Editing a helical minibinder against a zinc ribbon protein

The starting design was a 72-residue minibinder that laid two helices across the strands and neighbouring loops of its target, a zinc ribbon domain-containing protein from Burkholderiales. All structures and changes in binding described here came from calculation, not experiment.

Target sequence: MNHSAEPDDMPGLSVFEKSCAYCGARFRVLASHLPRQDVPEAYACPECGKHYELESAVEPEVRLLKPRSDGKQDRYQETMF

Starting binder sequence: PSQEDIEELIRLFRRLQRQYERIKREIDEQGSPEEAEEIIRELRTLMIRVLIRAYERIRRRQAEEEEEEEQQ

Predicted structure:
Amino acid sequence: MNHSAEPDDMPGLSVFEKSCAYCGARFRVLASHLPRQDVPEAYACPECGKHYELESAVEPEVRLLKPRSDGKQDRYQETMF
Amino acid sequence: PSQEDIEELIRLFRRLQRQYERIKREIDEQGSPEEAEEIIRELRTLMIRVLIRAYERIRRRQAEEEEEEEQQ
């Protein structure tokens, strides 16, 4: 018997919000998906540049929603190369 | 490209269009028309980029298969 356990919206497109772990900025991510063809893609906080990854078909789009809340203006520096 | 490849791209386009329409409805309900228009424009562009990548993947696979056959 077919059941609704299958994803009803196995997405080709998704939109979500994220708060930057370094500076506290809030931004929106627009991501895409291809079955069996998604790869790790990087995106960055638009305020401080901290990188994040997600599985997606192409590079995600990022849009700032709220400015950083940490009171600084520095860029994030990766501690590892 | 094969007829199966074309049918796969058409199915992908239909899936992407359904997701776009769902997201568009959700954004329109939030009541910020300027933000909604910009996101919707970006989503359409993203759809096109995904379709192009899917097509490029198909072409690359076919080219790799042709090279393997020629080397034998």

On the binder's first helix, L16, Q19 and I23 lay along the target stretch from P11 to V15. On the second, L43, L46 and V50 covered a nonpolar patch that included target L13, L30 and L34. Around them, binder E38 and R49 formed salt bridges with target R63 and E61 respectively, while binder R53 and R57 reached the target's loops.

The first design changed A to H at position 54 of the binder, and predicted binding was stronger. Alanine had rested against target L34, whereas histidine only grazed target Q37. Binder E42 also gained contact with target L30, and binder L46 lost target V58. These shifts offered no clear explanation, but the design became the current lead.

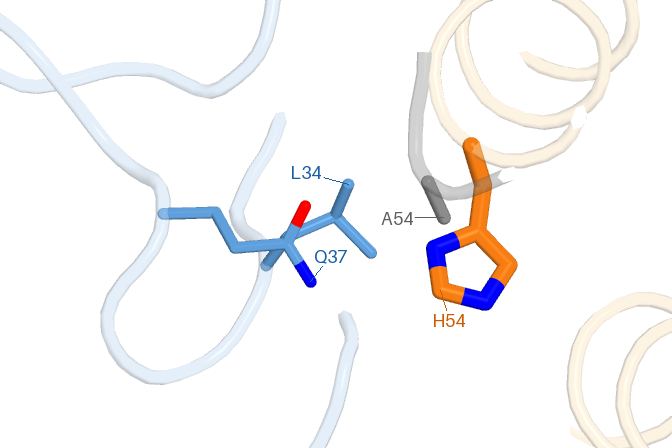
A to H at position 54, with the old side chain gray, the new one orange, and target L34 and Q37 blue. In every panel, a dashed line is a polar contact in that particular model; the text follows the consensus of the predictions, so the two can differ.

With V to R at position 50, predicted affinity was far lower. Valine had nestled against target L34 and V58, and the edited binder could not be placed reliably. A long, charged side chain probably suited this nonpolar site poorly.

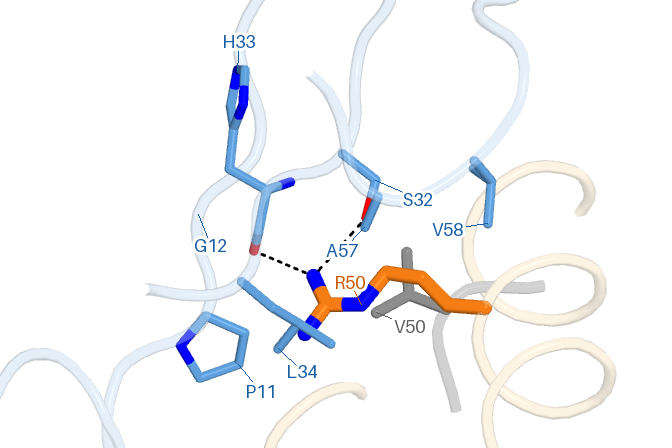
V to R at position 50, near target S32, L34 and V58.

Pairing Q to V at position 19 with R to N at position 53 was strongly disfavored by the calculation. Glutamine had touched target G12 and L13, and arginine had hydrogen-bonded to the backbone of target Q37 and A57. No dependable bound structure emerged, and neither edit could be blamed alone.

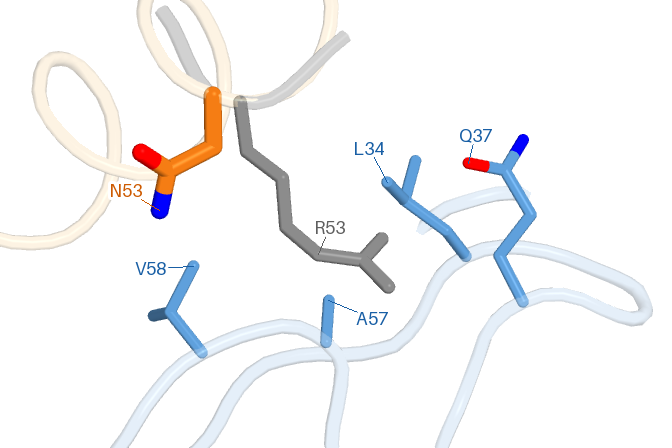
R to N at position 53, overlaid on the lead's pose near target Q37, A57 and V58.

Q to A at position 19, together with R to S at position 49, weakened predicted binding. Alanine kept glutamine's neighbours and added target P11. Serine only brushed target V58, giving up arginine's salt bridge to target E61 and hydrogen bond to the backbone of target E59. That loss seemed the likelier cause, though the edits were not separated.

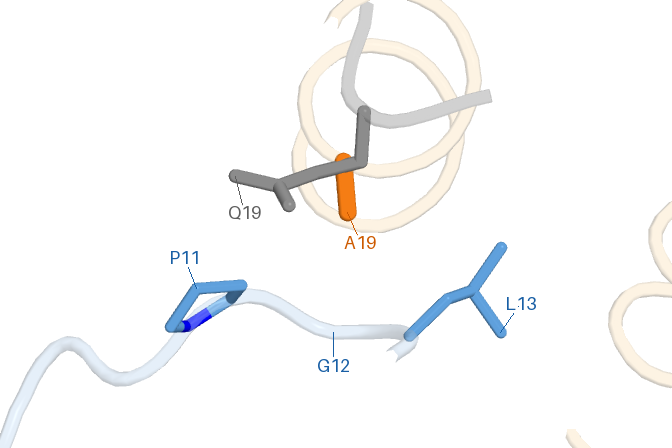
Q to A at position 19, beside target P11, G12 and L13.

The next design combined L to R at position 16 with E to M at position 42, and predicted affinity fell sharply. Leucine had covered target P11 through L13, while glutamate had paired with target R28 and R63. No reliable pose was found. Adding charge at a nonpolar contact, removing it beside the arginines, or both could have been responsible.

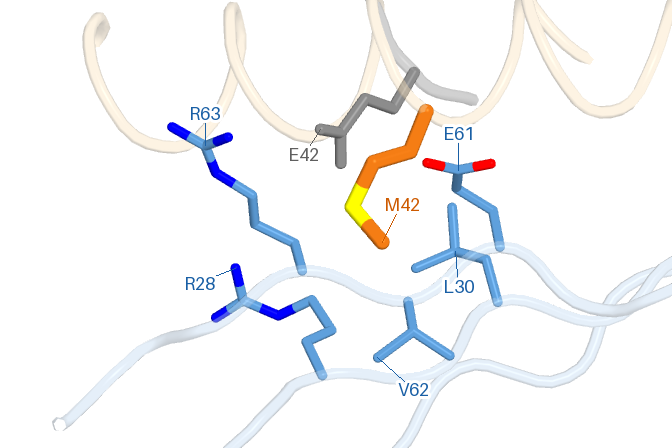
E to M at position 42, near target R28, L30 and R63.

The calculation disfavored I to Y at position 39. Isoleucine had leaned on target R28, and tyrosine reached target V15 and L30 as well. Touching more of the target was not enough, perhaps because the bulky ring fitted awkwardly.

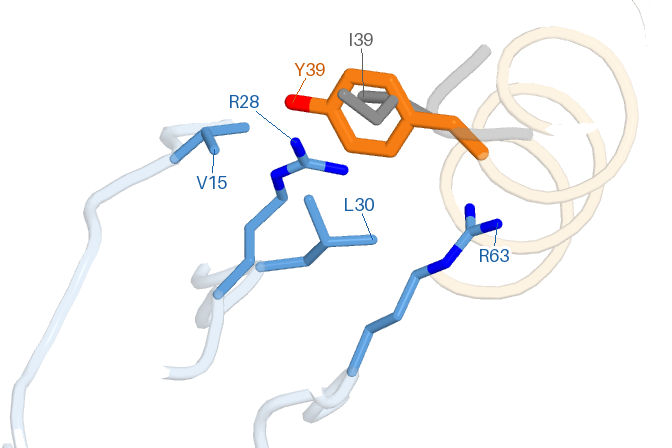
I to Y at position 39, among target V15, R28 and L30.

Changing Q to H at position 19 lowered predicted affinity. Histidine stayed against target G12 and L13 and added a hydrogen bond to the backbone of target P11, while binder E35 gained a salt bridge to target R28. These apparent gains left the result unexplained.

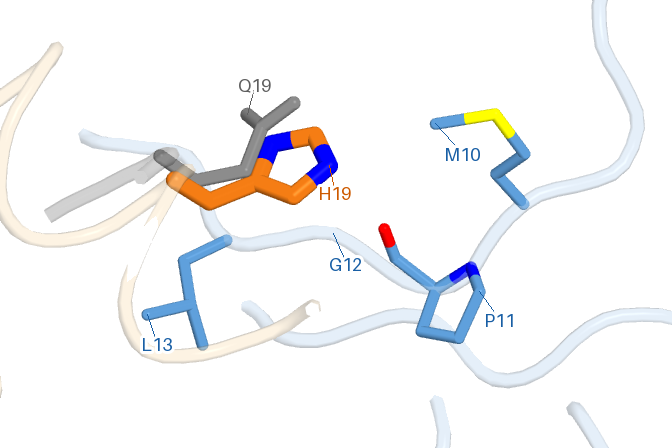
Q to H at position 19, along target M10 through L13.

When L to W at position 16 was joined by Q to Y at position 19, predicted binding was much weaker. Both original residues had lain against target G12 and L13, and the new design had no trustworthy placement. The large rings may have crowded this stretch, but their separate effects were unknown.

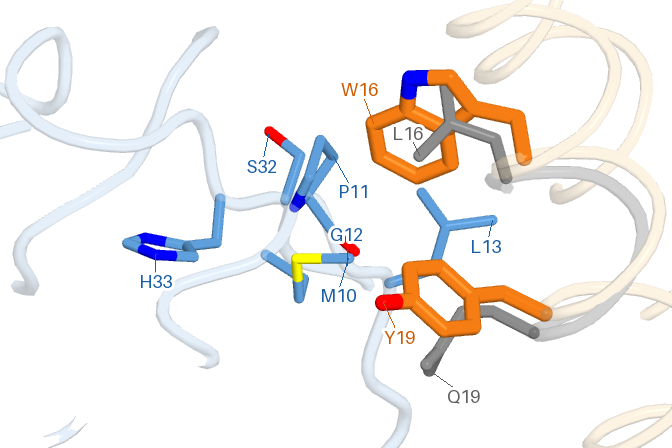
L to W at position 16 and Q to Y at position 19, overlaid on the lead's pose near target P11, G12 and L13.

E to V at position 42 gave lower predicted affinity. Valine touched target L30 and E61 but could not replace glutamate's salt bridges with target R28 and R63. A negative charge appeared useful beside these positive side chains.

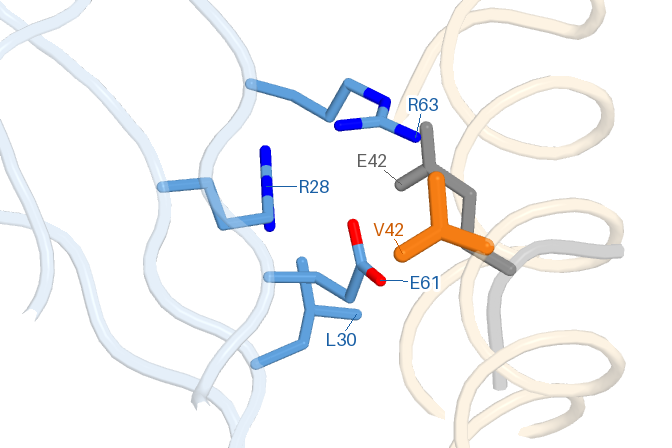
E to V at position 42, with target R28, L30, E61 and R63.

Reversing a charge, R to E at position 49, made predicted binding weaker. Contact with target V58 survived, but the hydrogen bond to target E59 disappeared. The salt bridge to target E61 gave way to neighbouring negative charges, which presumably repelled each other.

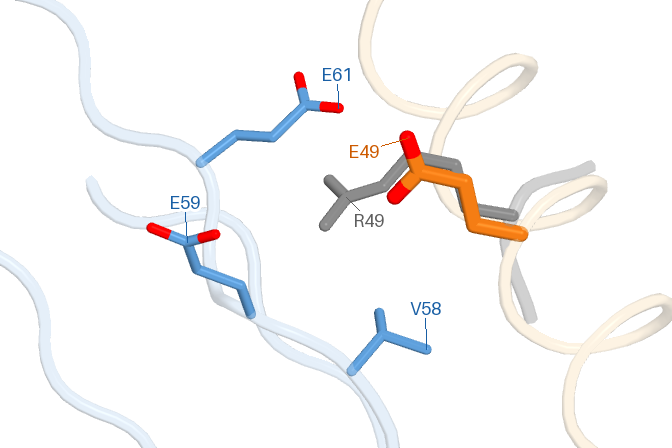
R to E at position 49, near target V58, E59 and E61.

A design carrying L to E at position 43 and R to N at position 57 had far lower predicted affinity. Leucine had lightly touched target L13, V15 and L30, of which glutamate kept only L30. Asparagine retained arginine's contact with target Q37 and added a hydrogen bond. Placing a charge against nonpolar residues was a plausible cost, although either edit could have contributed.

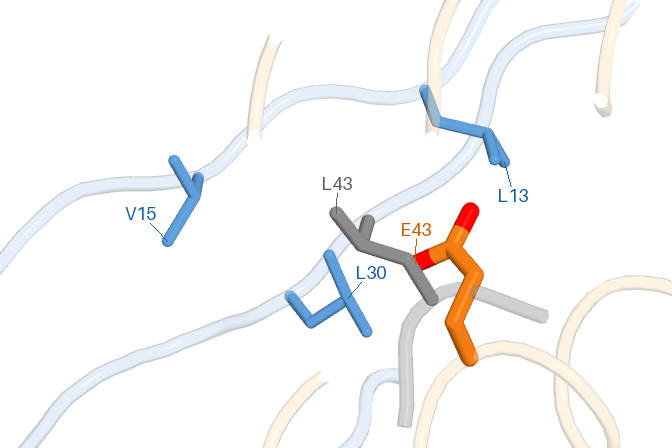
L to E at position 43, facing target L13, V15 and L30.

After I to L at position 39, predicted binding was essentially unchanged, and the edit was not kept. Leucine held the contact with target R28 and added target L30. Set beside the tyrosine result, this suggested a site suited to medium-sized aliphatic side chains.

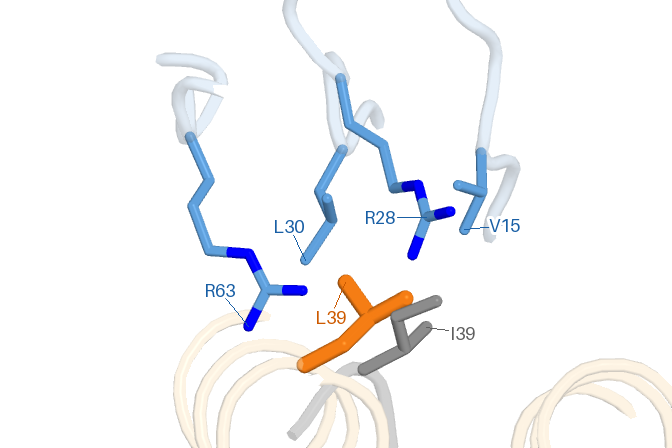
I to L at position 39, near target R28 and L30.

R to Y at position 53 was disfavored by the calculation. Tyrosine lay against target L34 and V58 but lost arginine's hydrogen bonds to the backbone of target Q37 and A57. Nonpolar contact apparently did not make up for them.

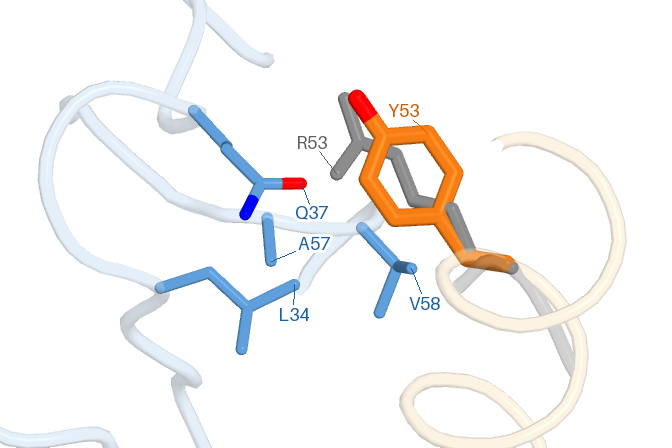
R to Y at position 53, with target L34, Q37, A57 and V58.

For R to L at position 49, predicted binding was far weaker. Leucine kept target V58 but, like serine and glutamate, lost the polar links to target E59 and E61, which pointed to their importance. The contacts did not explain why leucine fared worse than the charge reversal.

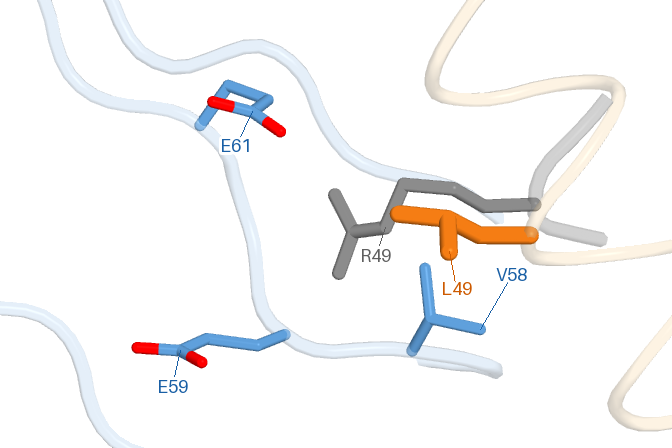
R to L at position 49, beside target V58, E59 and E61.

R to K at position 53 left predicted affinity about level, so the current lead retained arginine. Lysine lost the bond to target Q37 but still touched target V58 and hydrogen-bonded to the backbone of target A57. A flexible, positive donor reaching that backbone seemed sufficient.

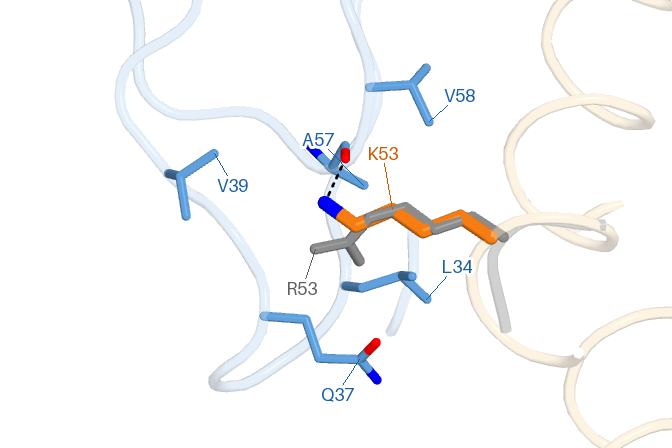
R to K at position 53, near target Q37, A57 and V58.

The calculation was largely indifferent to E to S at position 38, which was not carried forward. Serine replaced the salt bridge to target R63 with a hydrogen bond, suggesting that charge mattered less here than at binder position 42.

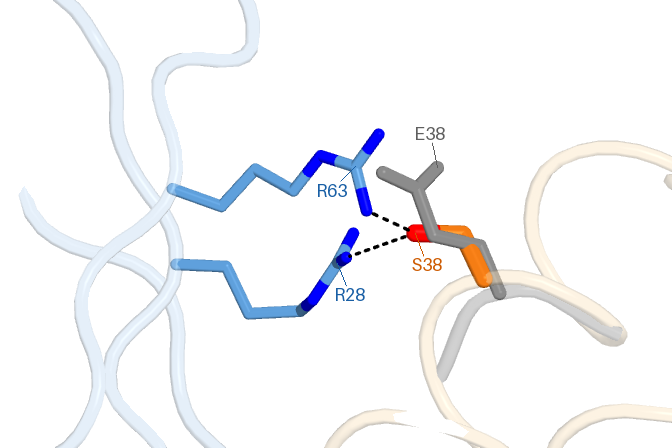
E to S at position 38, with target R28 and R63.

Changing R to Y at position 57 greatly lowered predicted affinity. Arginine had rested against target Q37, and with tyrosine no convincing complex was modelled. That modest original contact did not account for so large an effect.

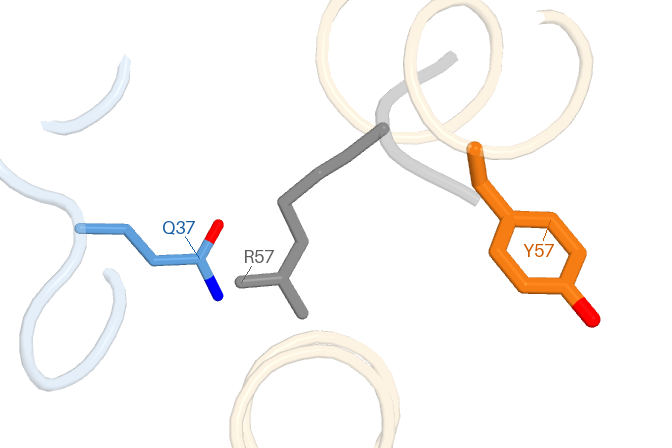
R to Y at position 57, overlaid on the lead's pose beside target Q37.

Y to S at position 20 was favored by the calculation and joined H54 in the current lead. Both side chains only skimmed target L13. Elsewhere, binder I39 gained target V15, and binder E35 paired with target R28 while nearing the like-charged target E17. Any benefit was probably indirect, perhaps from the helices settling differently.

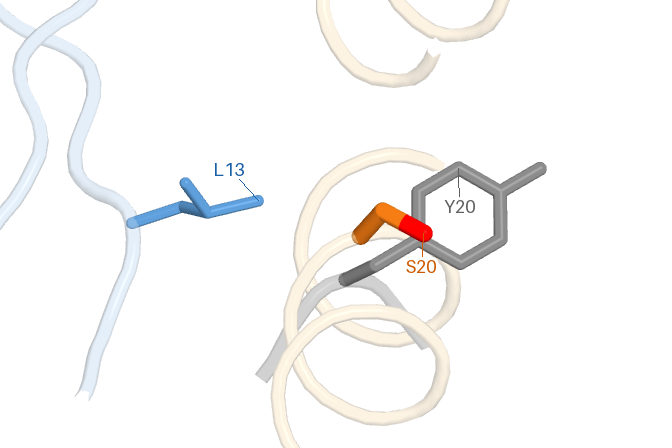
Y to S at position 20, beside target L13.

Combining G to L at position 31 with H to K at position 54 strengthened predicted binding, and both edits were kept. Position 31, in the binder's loop, had no lasting target contact before or after. Histidine had by then formed a hydrogen bond to target Q37, which lysine only brushed. Meanwhile, binder Q19 and R22 gained contacts with target L13, and binder I23 with target S14. Closer seating of the first helix may have helped, but neither edit could be credited alone.

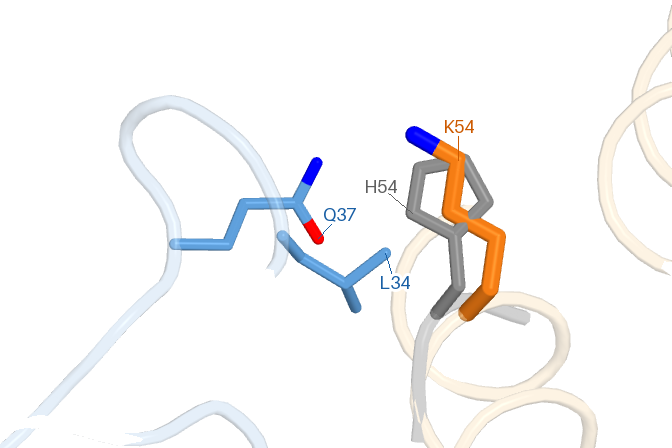
H to K at position 54, near target L34 and Q37.

This design, carrying S20, L31 and K54, was the best overall, with a confidently modelled interface and far stronger predicted binding than the start.

Final binder sequence: PSQEDIEELIRLFRRLQRQSERIKREIDEQLSPEEAEEIIRELRTLMIRVLIRKYERIRRRQAEEEEEEEQQ

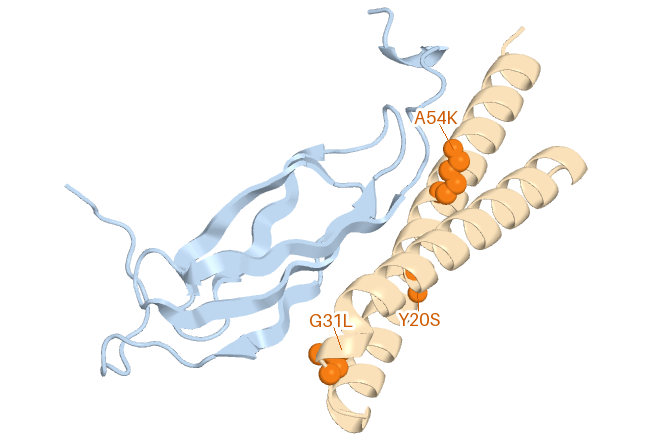
The final complex, with the target pale blue, the binder pale orange, and side chains that differ from the start as orange spheres.

Against this target, the predictions favored a nonpolar centre, with binder L16, L43 and V50, alongside the unedited I23 and L46, covering target L13, V15, L30, L34 and V58. Around it, they favored glutamate at 42 facing target R28 and R63, arginine at 49 for target E59 and E61, and arginine or lysine at 53 for the backbone of target A57. They also preferred binder Q19 and R57, and isoleucine or leucine at 39.

Designs that put charge into the centre, removed the polar links at 42, 49 or 53, or placed rings at 16, 19, 39, 53 or 57 were disfavored, though some of that evidence came from paired edits. The predicted gains came from the margins, with serine at 20, histidine at 54, and then lysine at 54 together with leucine at 31, while the main contact residues stayed unchanged.